Designing a minibinder against malonate decarboxylase acyl carrier protein

The target is a bacterial malonate decarboxylase acyl carrier protein.

Target sequence: METLRFRFDGRQALPAGEHHALVGVVASGNLEVLLERLPLDGAMEIHIVTAARGFGEIWQAVLGDFAARHPLRDLRISINDVGATPAVVSLRLSQALEALQESAP

Starting binder sequence: NPSPRSVAELRERLAGSPVLEEVDAIAQEFVRIVRANGGIPPERLDELFVKWLRWKYPDLSEREVDLFAELFAAIRAQ

The two are predicted to dock like this:
């Protein structure tokens, strides 16, 4: 297992919605994403536990791209990856953001 | 120098592989990420792709790994 941590400055407030969202992505349970609204001084923090070691460069590229498209403030994203690739994670993060927002009345 | 195989030819050579669809999709996503970010040299990206293949599918033969690596390089060259 490898643990990675990334922090990005945000510019946009999260839309109103759920306090947290947990998204499992495949029937096999290969990837789990937890999103939490937290006071992080305007940052987006991304914490990863992954079974695949040595892909930090790819994680940086994937998450940098995601943060550029979604510069959200005060969001922690926790990823538990047992079999997904960093490349697939970008799609799953977009799905998790949609889930976090879908419960807004 | 032999001409590089096309993406179409490599997919045909890999058509019997039960993982072709997943690997092909991931190869395209690796290339998309690099194009969006510009930070990883092509040779390093090739190394990371092969590292991922061997980790994810440890039972692939060396021939299969070589063909998938060649497919990745062909996708990247488009």

All structures and outcomes here are computed rather than measured, with each edit judged by how it changes the predicted interface.

1. What does K51T do in the binder's third helix, where Lys51 lies against the target's Gly54 and Phe55? Prediction: The variant comes out far behind the starting design, which remains the working design. The binder can no longer be placed reliably on the target, so there are no new contacts to explain the drop.

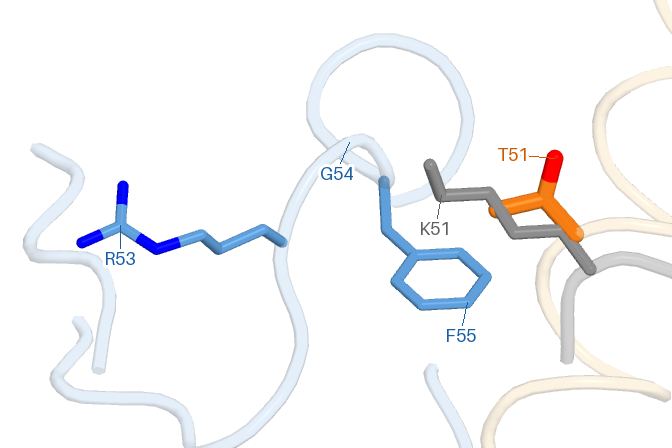
The K51T edit near target Arg53, Gly54 and Phe55, with the old side chain in gray, the new one in orange and the target's residues in blue. Dashes in these pictures mark polar contacts in a single prediction; the description keeps to bonds found in a majority of the models.

2. Next door, the binder's Trp52 rests on target Phe55 and Thr85. How does W52M fare? Prediction: It comes out far ahead and becomes the working design. Met52 keeps the Phe55 contact and gives up Thr85. The binder's Phe30 shifts from target Ala87 to Pro86, which binder Ile33 now also touches. Replacing a broad, rigid ring with a flexible chain may let the helices settle more comfortably.

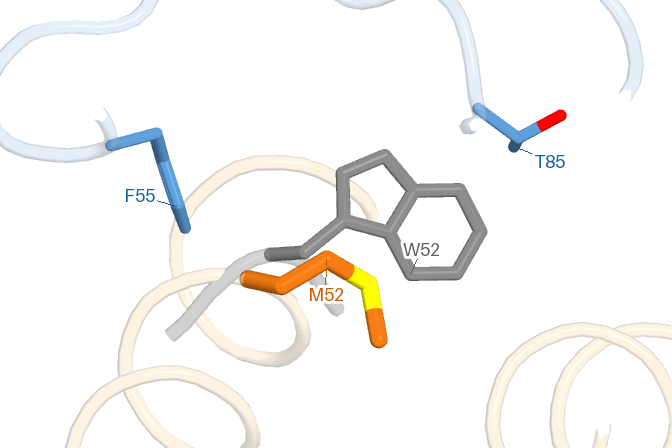
The W52M edit beside target Phe55 and Thr85.

3. Asn37, in the binder's second helix, hydrogen-bonds to the backbone of target Ala61 and touches both Ala61 and Asp65. What happens when N37Q lengthens it by a carbon? Prediction: Glutamine comes out behind, so asparagine stays. Gln37 lies along target Ala61, Gly64 and Asp65 but lacks the backbone bond, and binder Ile33 leaves target Pro86. The amide probably reaches too far to bond well here.

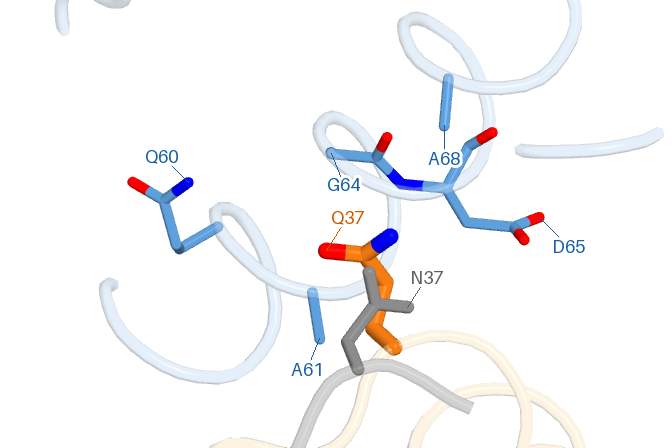
The N37Q edit among target Gln60, Ala61, Gly64, Asp65 and Ala68.

4. What comes of I26A, which trims a second-helix binder residue that leans on target Thr85? Prediction: Alanine comes out ahead and joins W52M in the working design. Ala26 still meets Thr85, and binder Glu29 now touches and hydrogen-bonds to target Ser90. There are apparent costs: Glu29 nears the negative charge of target Asp65, and some packing on target Pro86 and Ala61 goes. The smaller side chain may allow a better overall seating of the helix.

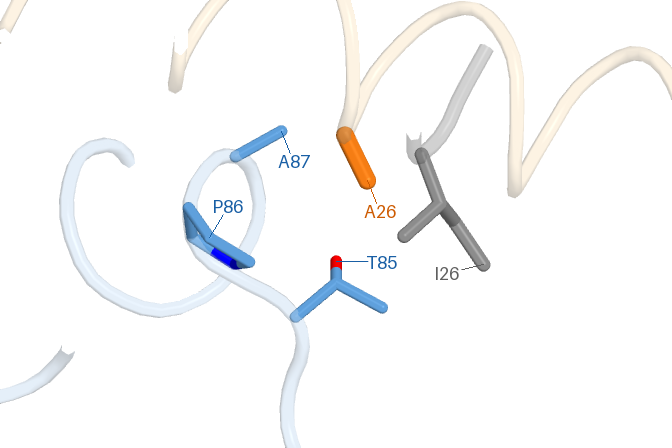
The I26A edit next to target Thr85, Pro86 and Ala87.

5. With the binder's Ala26 now against target Thr85, what does the polar edit A26N bring? Prediction: This one comes out behind, and Ala26 is kept. Asn26 touches target Thr85, Pro86 and Ala87, with hydrogen bonds to Thr85 and the Ala87 backbone, while binder Glu29 loses its packing against target Ser90. The new bonds may not repay the cost of stripping water from an amide and making room for it.

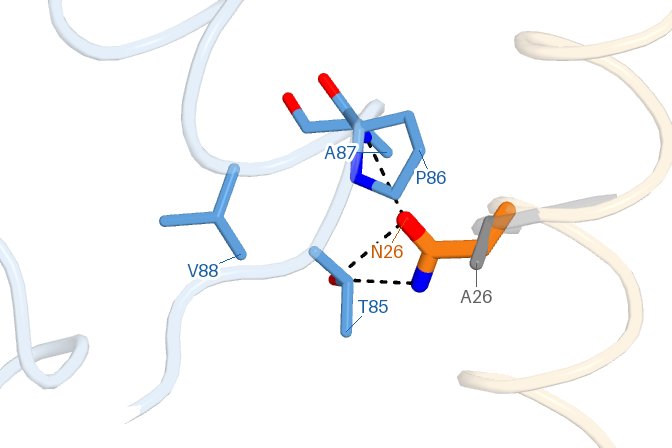
The A26N edit with target Thr85, Pro86, Ala87 and Val88.

6. In the working design, second-helix Phe30 sits against target Ile58. How does F30L, which swaps the ring for a smaller hydrophobic group, compare? Prediction: The edit comes out ahead and is carried forward with W52M and I26A. Leu30 only grazes Ile58, but binder Ile40 gains contact with target Glu57 and binder Met52 with target Phe55, while binder Lys56 loses packing on target Gly83. Less bulk here plausibly helps the neighbors fit.

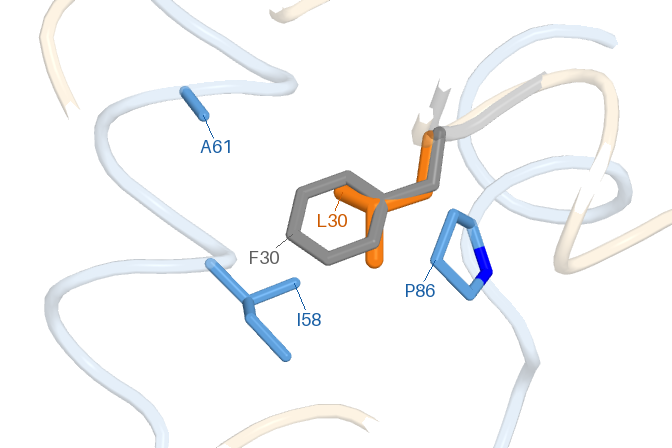
The F30L edit near target Ile58, Ala61 and Pro86.

7. The binder's Ile33, a turn farther along the second helix, nestles against target Ala61, Val62 and Asp65. What if I33D puts an acid there? Prediction: Aspartate comes out far behind the working design and is dropped. No dependable arrangement of the complex emerges. A likely reason is that a carboxylate is poorly suited to the nonpolar Ala61 and Val62 and is repelled by Asp65.

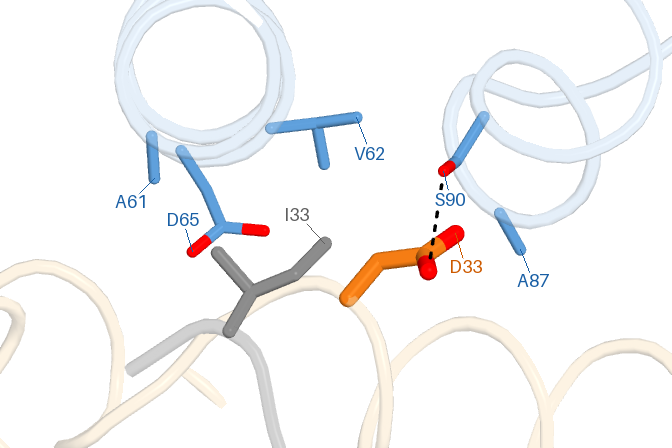
The I33D edit with target Ala61, Val62, Asp65, Ala87 and Ser90.

8. Binder Leu30 makes only glancing contact with target Ile58. What follows when L30Y gives it a ring and a hydroxyl? Prediction: The variant comes out far behind, leaving leucine in place. Tyr30 reaches target Ile58 and Pro86, but binder Glu22 leaves target Thr85, and binder Asn37 trades its hydrogen bond to target Asp65 for one to the Ala61 backbone. Since both aromatic residues trail leucine, a ring may wedge the helix out of position.

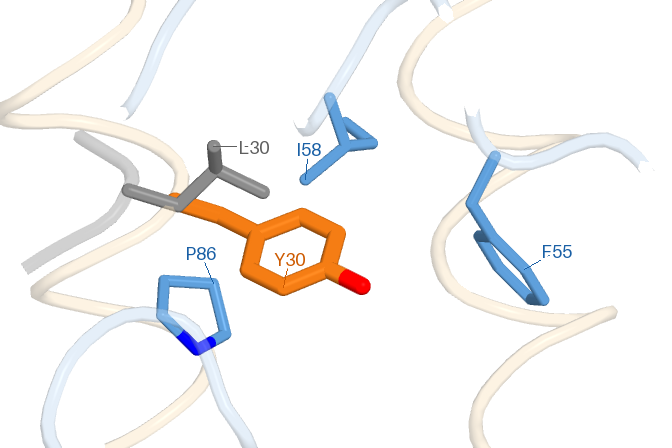
The L30Y edit beside target Phe55, Ile58 and Pro86.

9. The binder's Lys51 now hydrogen-bonds to the backbone of target Gly54 and rests on Phe55. What does removing its side chain with K51G do? Prediction: The two designs come out about level, and lysine stays. Gly51 hardly reaches Phe55, while binder Arg44 adds packing against target Glu57. The lysine's contacts look dispensable, so their loss is unlikely to explain the K51T result.

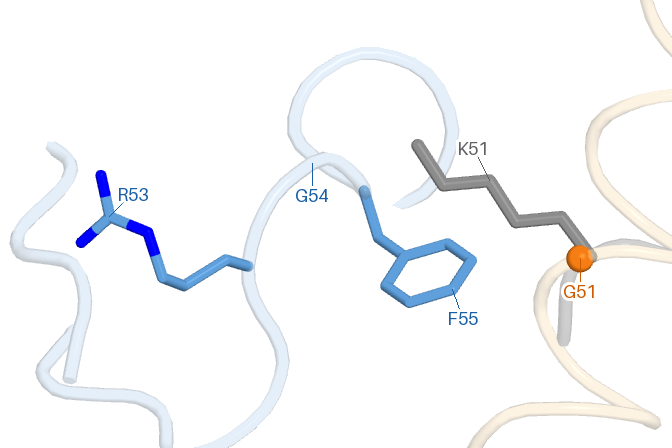
The K51G edit near target Arg53, Gly54 and Phe55.

10. Arg44, in the binder's third helix, forms a salt bridge with target Glu57. How does R44M, long but uncharged, perform? Prediction: Methionine comes out far behind and is not kept. Met44 touches Glu57 but cannot pair with its charge, and binder Leu48 loses its own contact with that residue. This suggests that Glu57 needs a positive partner, for which packing is a poor substitute.

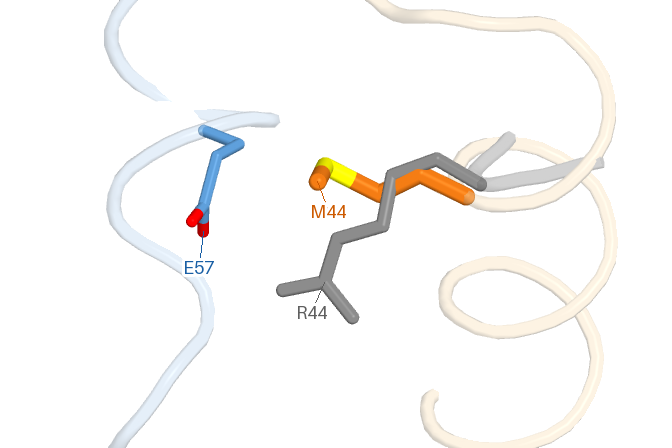
The R44M edit opposite target Glu57.

11. What is the effect of E22S, which shortens a second-helix binder residue lying against target Thr85? Prediction: It comes out roughly even with the working design, which keeps Glu22. Ser22 just brushes Thr85, and binder Lys56 regains packing on target Gly83. Neither the length nor the charge of the glutamate seems to matter much.

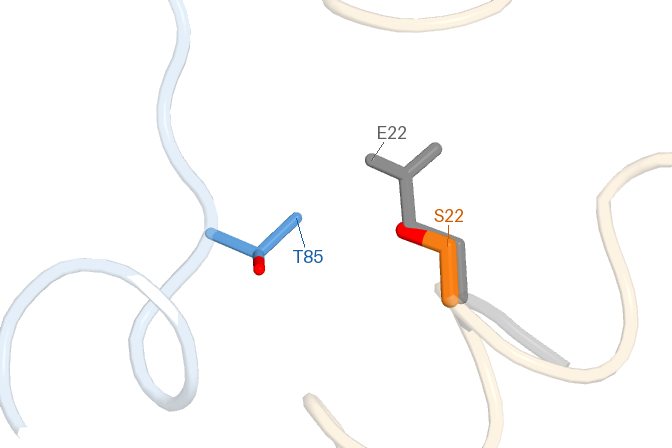
The E22S edit next to target Thr85.

12. Back at the salt bridge between binder Arg44 and target Glu57, what does the short, neutral amide of R44N offer? Prediction: Asparagine comes out far behind, so arginine remains. Asn44 has no consistent contact with the target. A nonpolar and a polar replacement have now fared similarly, which points to arginine's combination of charge and reach.

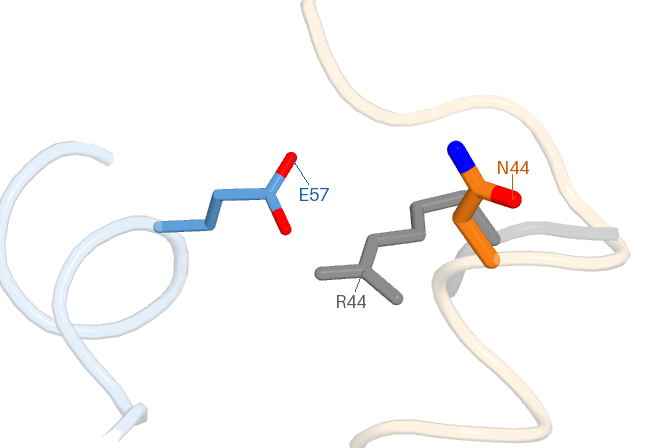
The R44N edit opposite target Glu57.

13. The binder's Glu29, in the second helix, lies across target Pro86, Ala87 and Ser90 and hydrogen-bonds to Ser90, but it also sits near the like charge of target Asp65. Where does E29G leave the design? Prediction: It comes out far behind, and glutamate is retained. Gly29 scarcely meets Ala87, and among other shifts, binder Arg32 loses its salt bridge to target Asp65. The lost contacts, perhaps with a floppier helix, probably outweigh any relief from repulsion.

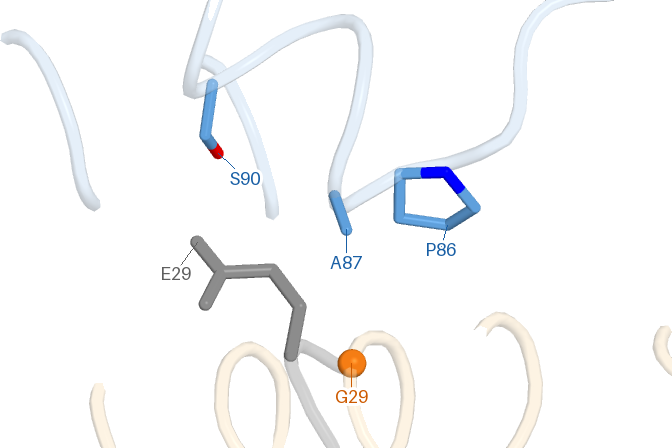
The E29G edit with target Pro86, Ala87 and Ser90.

14. On the same helix, binder Arg32 pairs with target Asp65 while lying close to the positive target Arg69. How does R32Y change things? Prediction: Tyrosine comes out far behind and is set aside. Tyr32 finds no lasting hold on the target, and binder Trp55 loses target Phe55, despite some added packing elsewhere. The salt bridge appears to be worth more than the nearby repulsion costs.

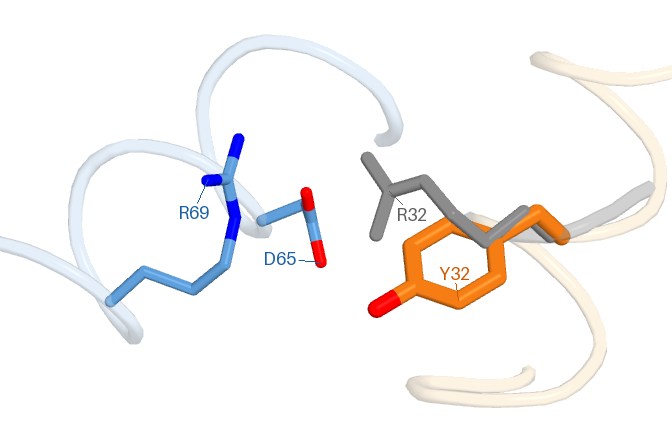
The R32Y edit facing target Asp65 and Arg69.

15. What if E29Y puts a large, neutral side chain where binder Glu29 meets target Pro86, Ala87 and Ser90? Prediction: The edit comes out far behind, and the working design stands. Tyr29 preserves those contacts, including the Ser90 hydrogen bond, and adds target Val62. However, binder Arg32 again loses its bridge to target Asp65, and binder Lys51 its bond to target Gly54. Both replacements of Glu29 break that bridge, so the glutamate may help position Arg32.

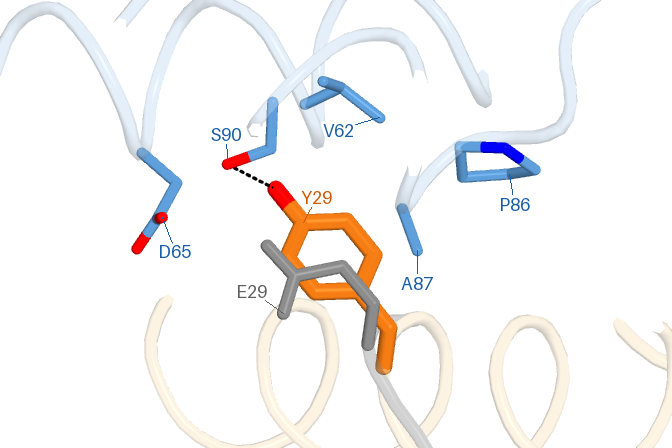
The E29Y edit among target Val62, Asp65, Pro86, Ala87 and Ser90.

16. How does K51N fare in place of the binder lysine that bonds to target Gly54 and touches Phe55? Prediction: Neither design comes out clearly ahead, so Lys51 stays. Asn51 keeps the Phe55 contact without the backbone bond. With glycine and asparagine both tolerated, threonine's branched shape may be the particular problem here, though the contacts do not show this.

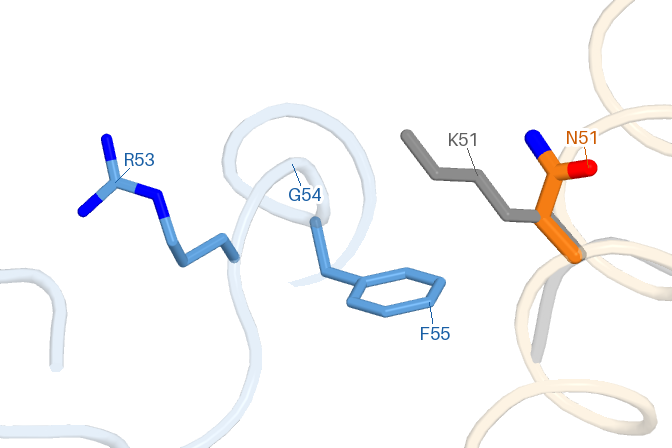
The K51N edit near target Arg53, Gly54 and Phe55.

17. Ala25, in the binder's second helix, only skims target Ala87. What does the much larger side chain of A25W do? Prediction: Tryptophan comes out about level with alanine and is not carried forward. Trp25 spreads over target Ala87, Val88 and Leu91, while binder Glu29 loses target Pro86. The added hydrophobic contact may be offset by that disturbance.

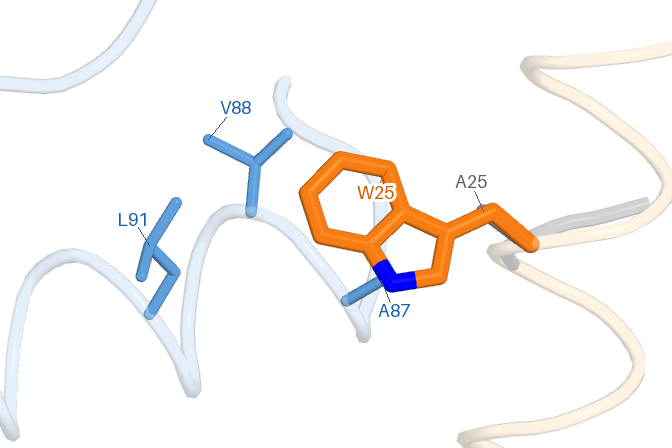
The A25W edit beside target Ala87, Val88 and Leu91.

The best design of the series is I26A+F30L+W52M. It comes out far ahead of the start in the prediction, and its interface is modelled with confidence.

Final binder sequence: NPSPRSVAELRERLAGSPVLEEVDAAAQELVRIVRANGGIPPERLDELFVKMLRWKYPDLSEREVDLFAELFAAIRAQ

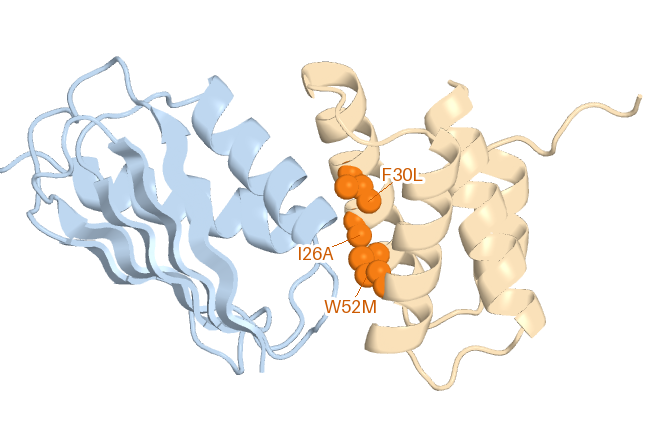
The whole final complex, with the target in pale blue, the binder in pale orange and the side chains of I26A+F30L+W52M as orange spheres.

What does this target want from a binder? The predictions favor long, positive side chains opposite its acidic helix residues: binder Arg44 for target Glu57, and binder Arg32 for target Asp65. They also favor a hydrophobic Ile33 on the binder against target Ala61 and Val62, and binder Glu29 reaching target Ser90, even with a like charge nearby. At binder position 37, the shorter amide of asparagine is preferred to glutamine. Binder Ile40, Leu48, Trp55 and Lys56 also line the modelled interface, but no trial tests them.

Around these anchors, the predictions favor nonpolar side chains of modest size on the binder: alanine at 26 against target Thr85, leucine at 30 near target Ile58, and methionine at 52 on target Phe55. Binder positions 22 and 25 tolerate the edits tried, as does 51 apart from threonine.

The predictions argue against neutral replacements for binder Glu29, Arg32 or Arg44, an acid at 33, an amide at 26, aromatic rings at 30 and tryptophan at 52. Extra contacts alone earn little here, and the predictions tend to favor side chains that fit while leaving their neighbors' salt bridges and hydrogen bonds intact.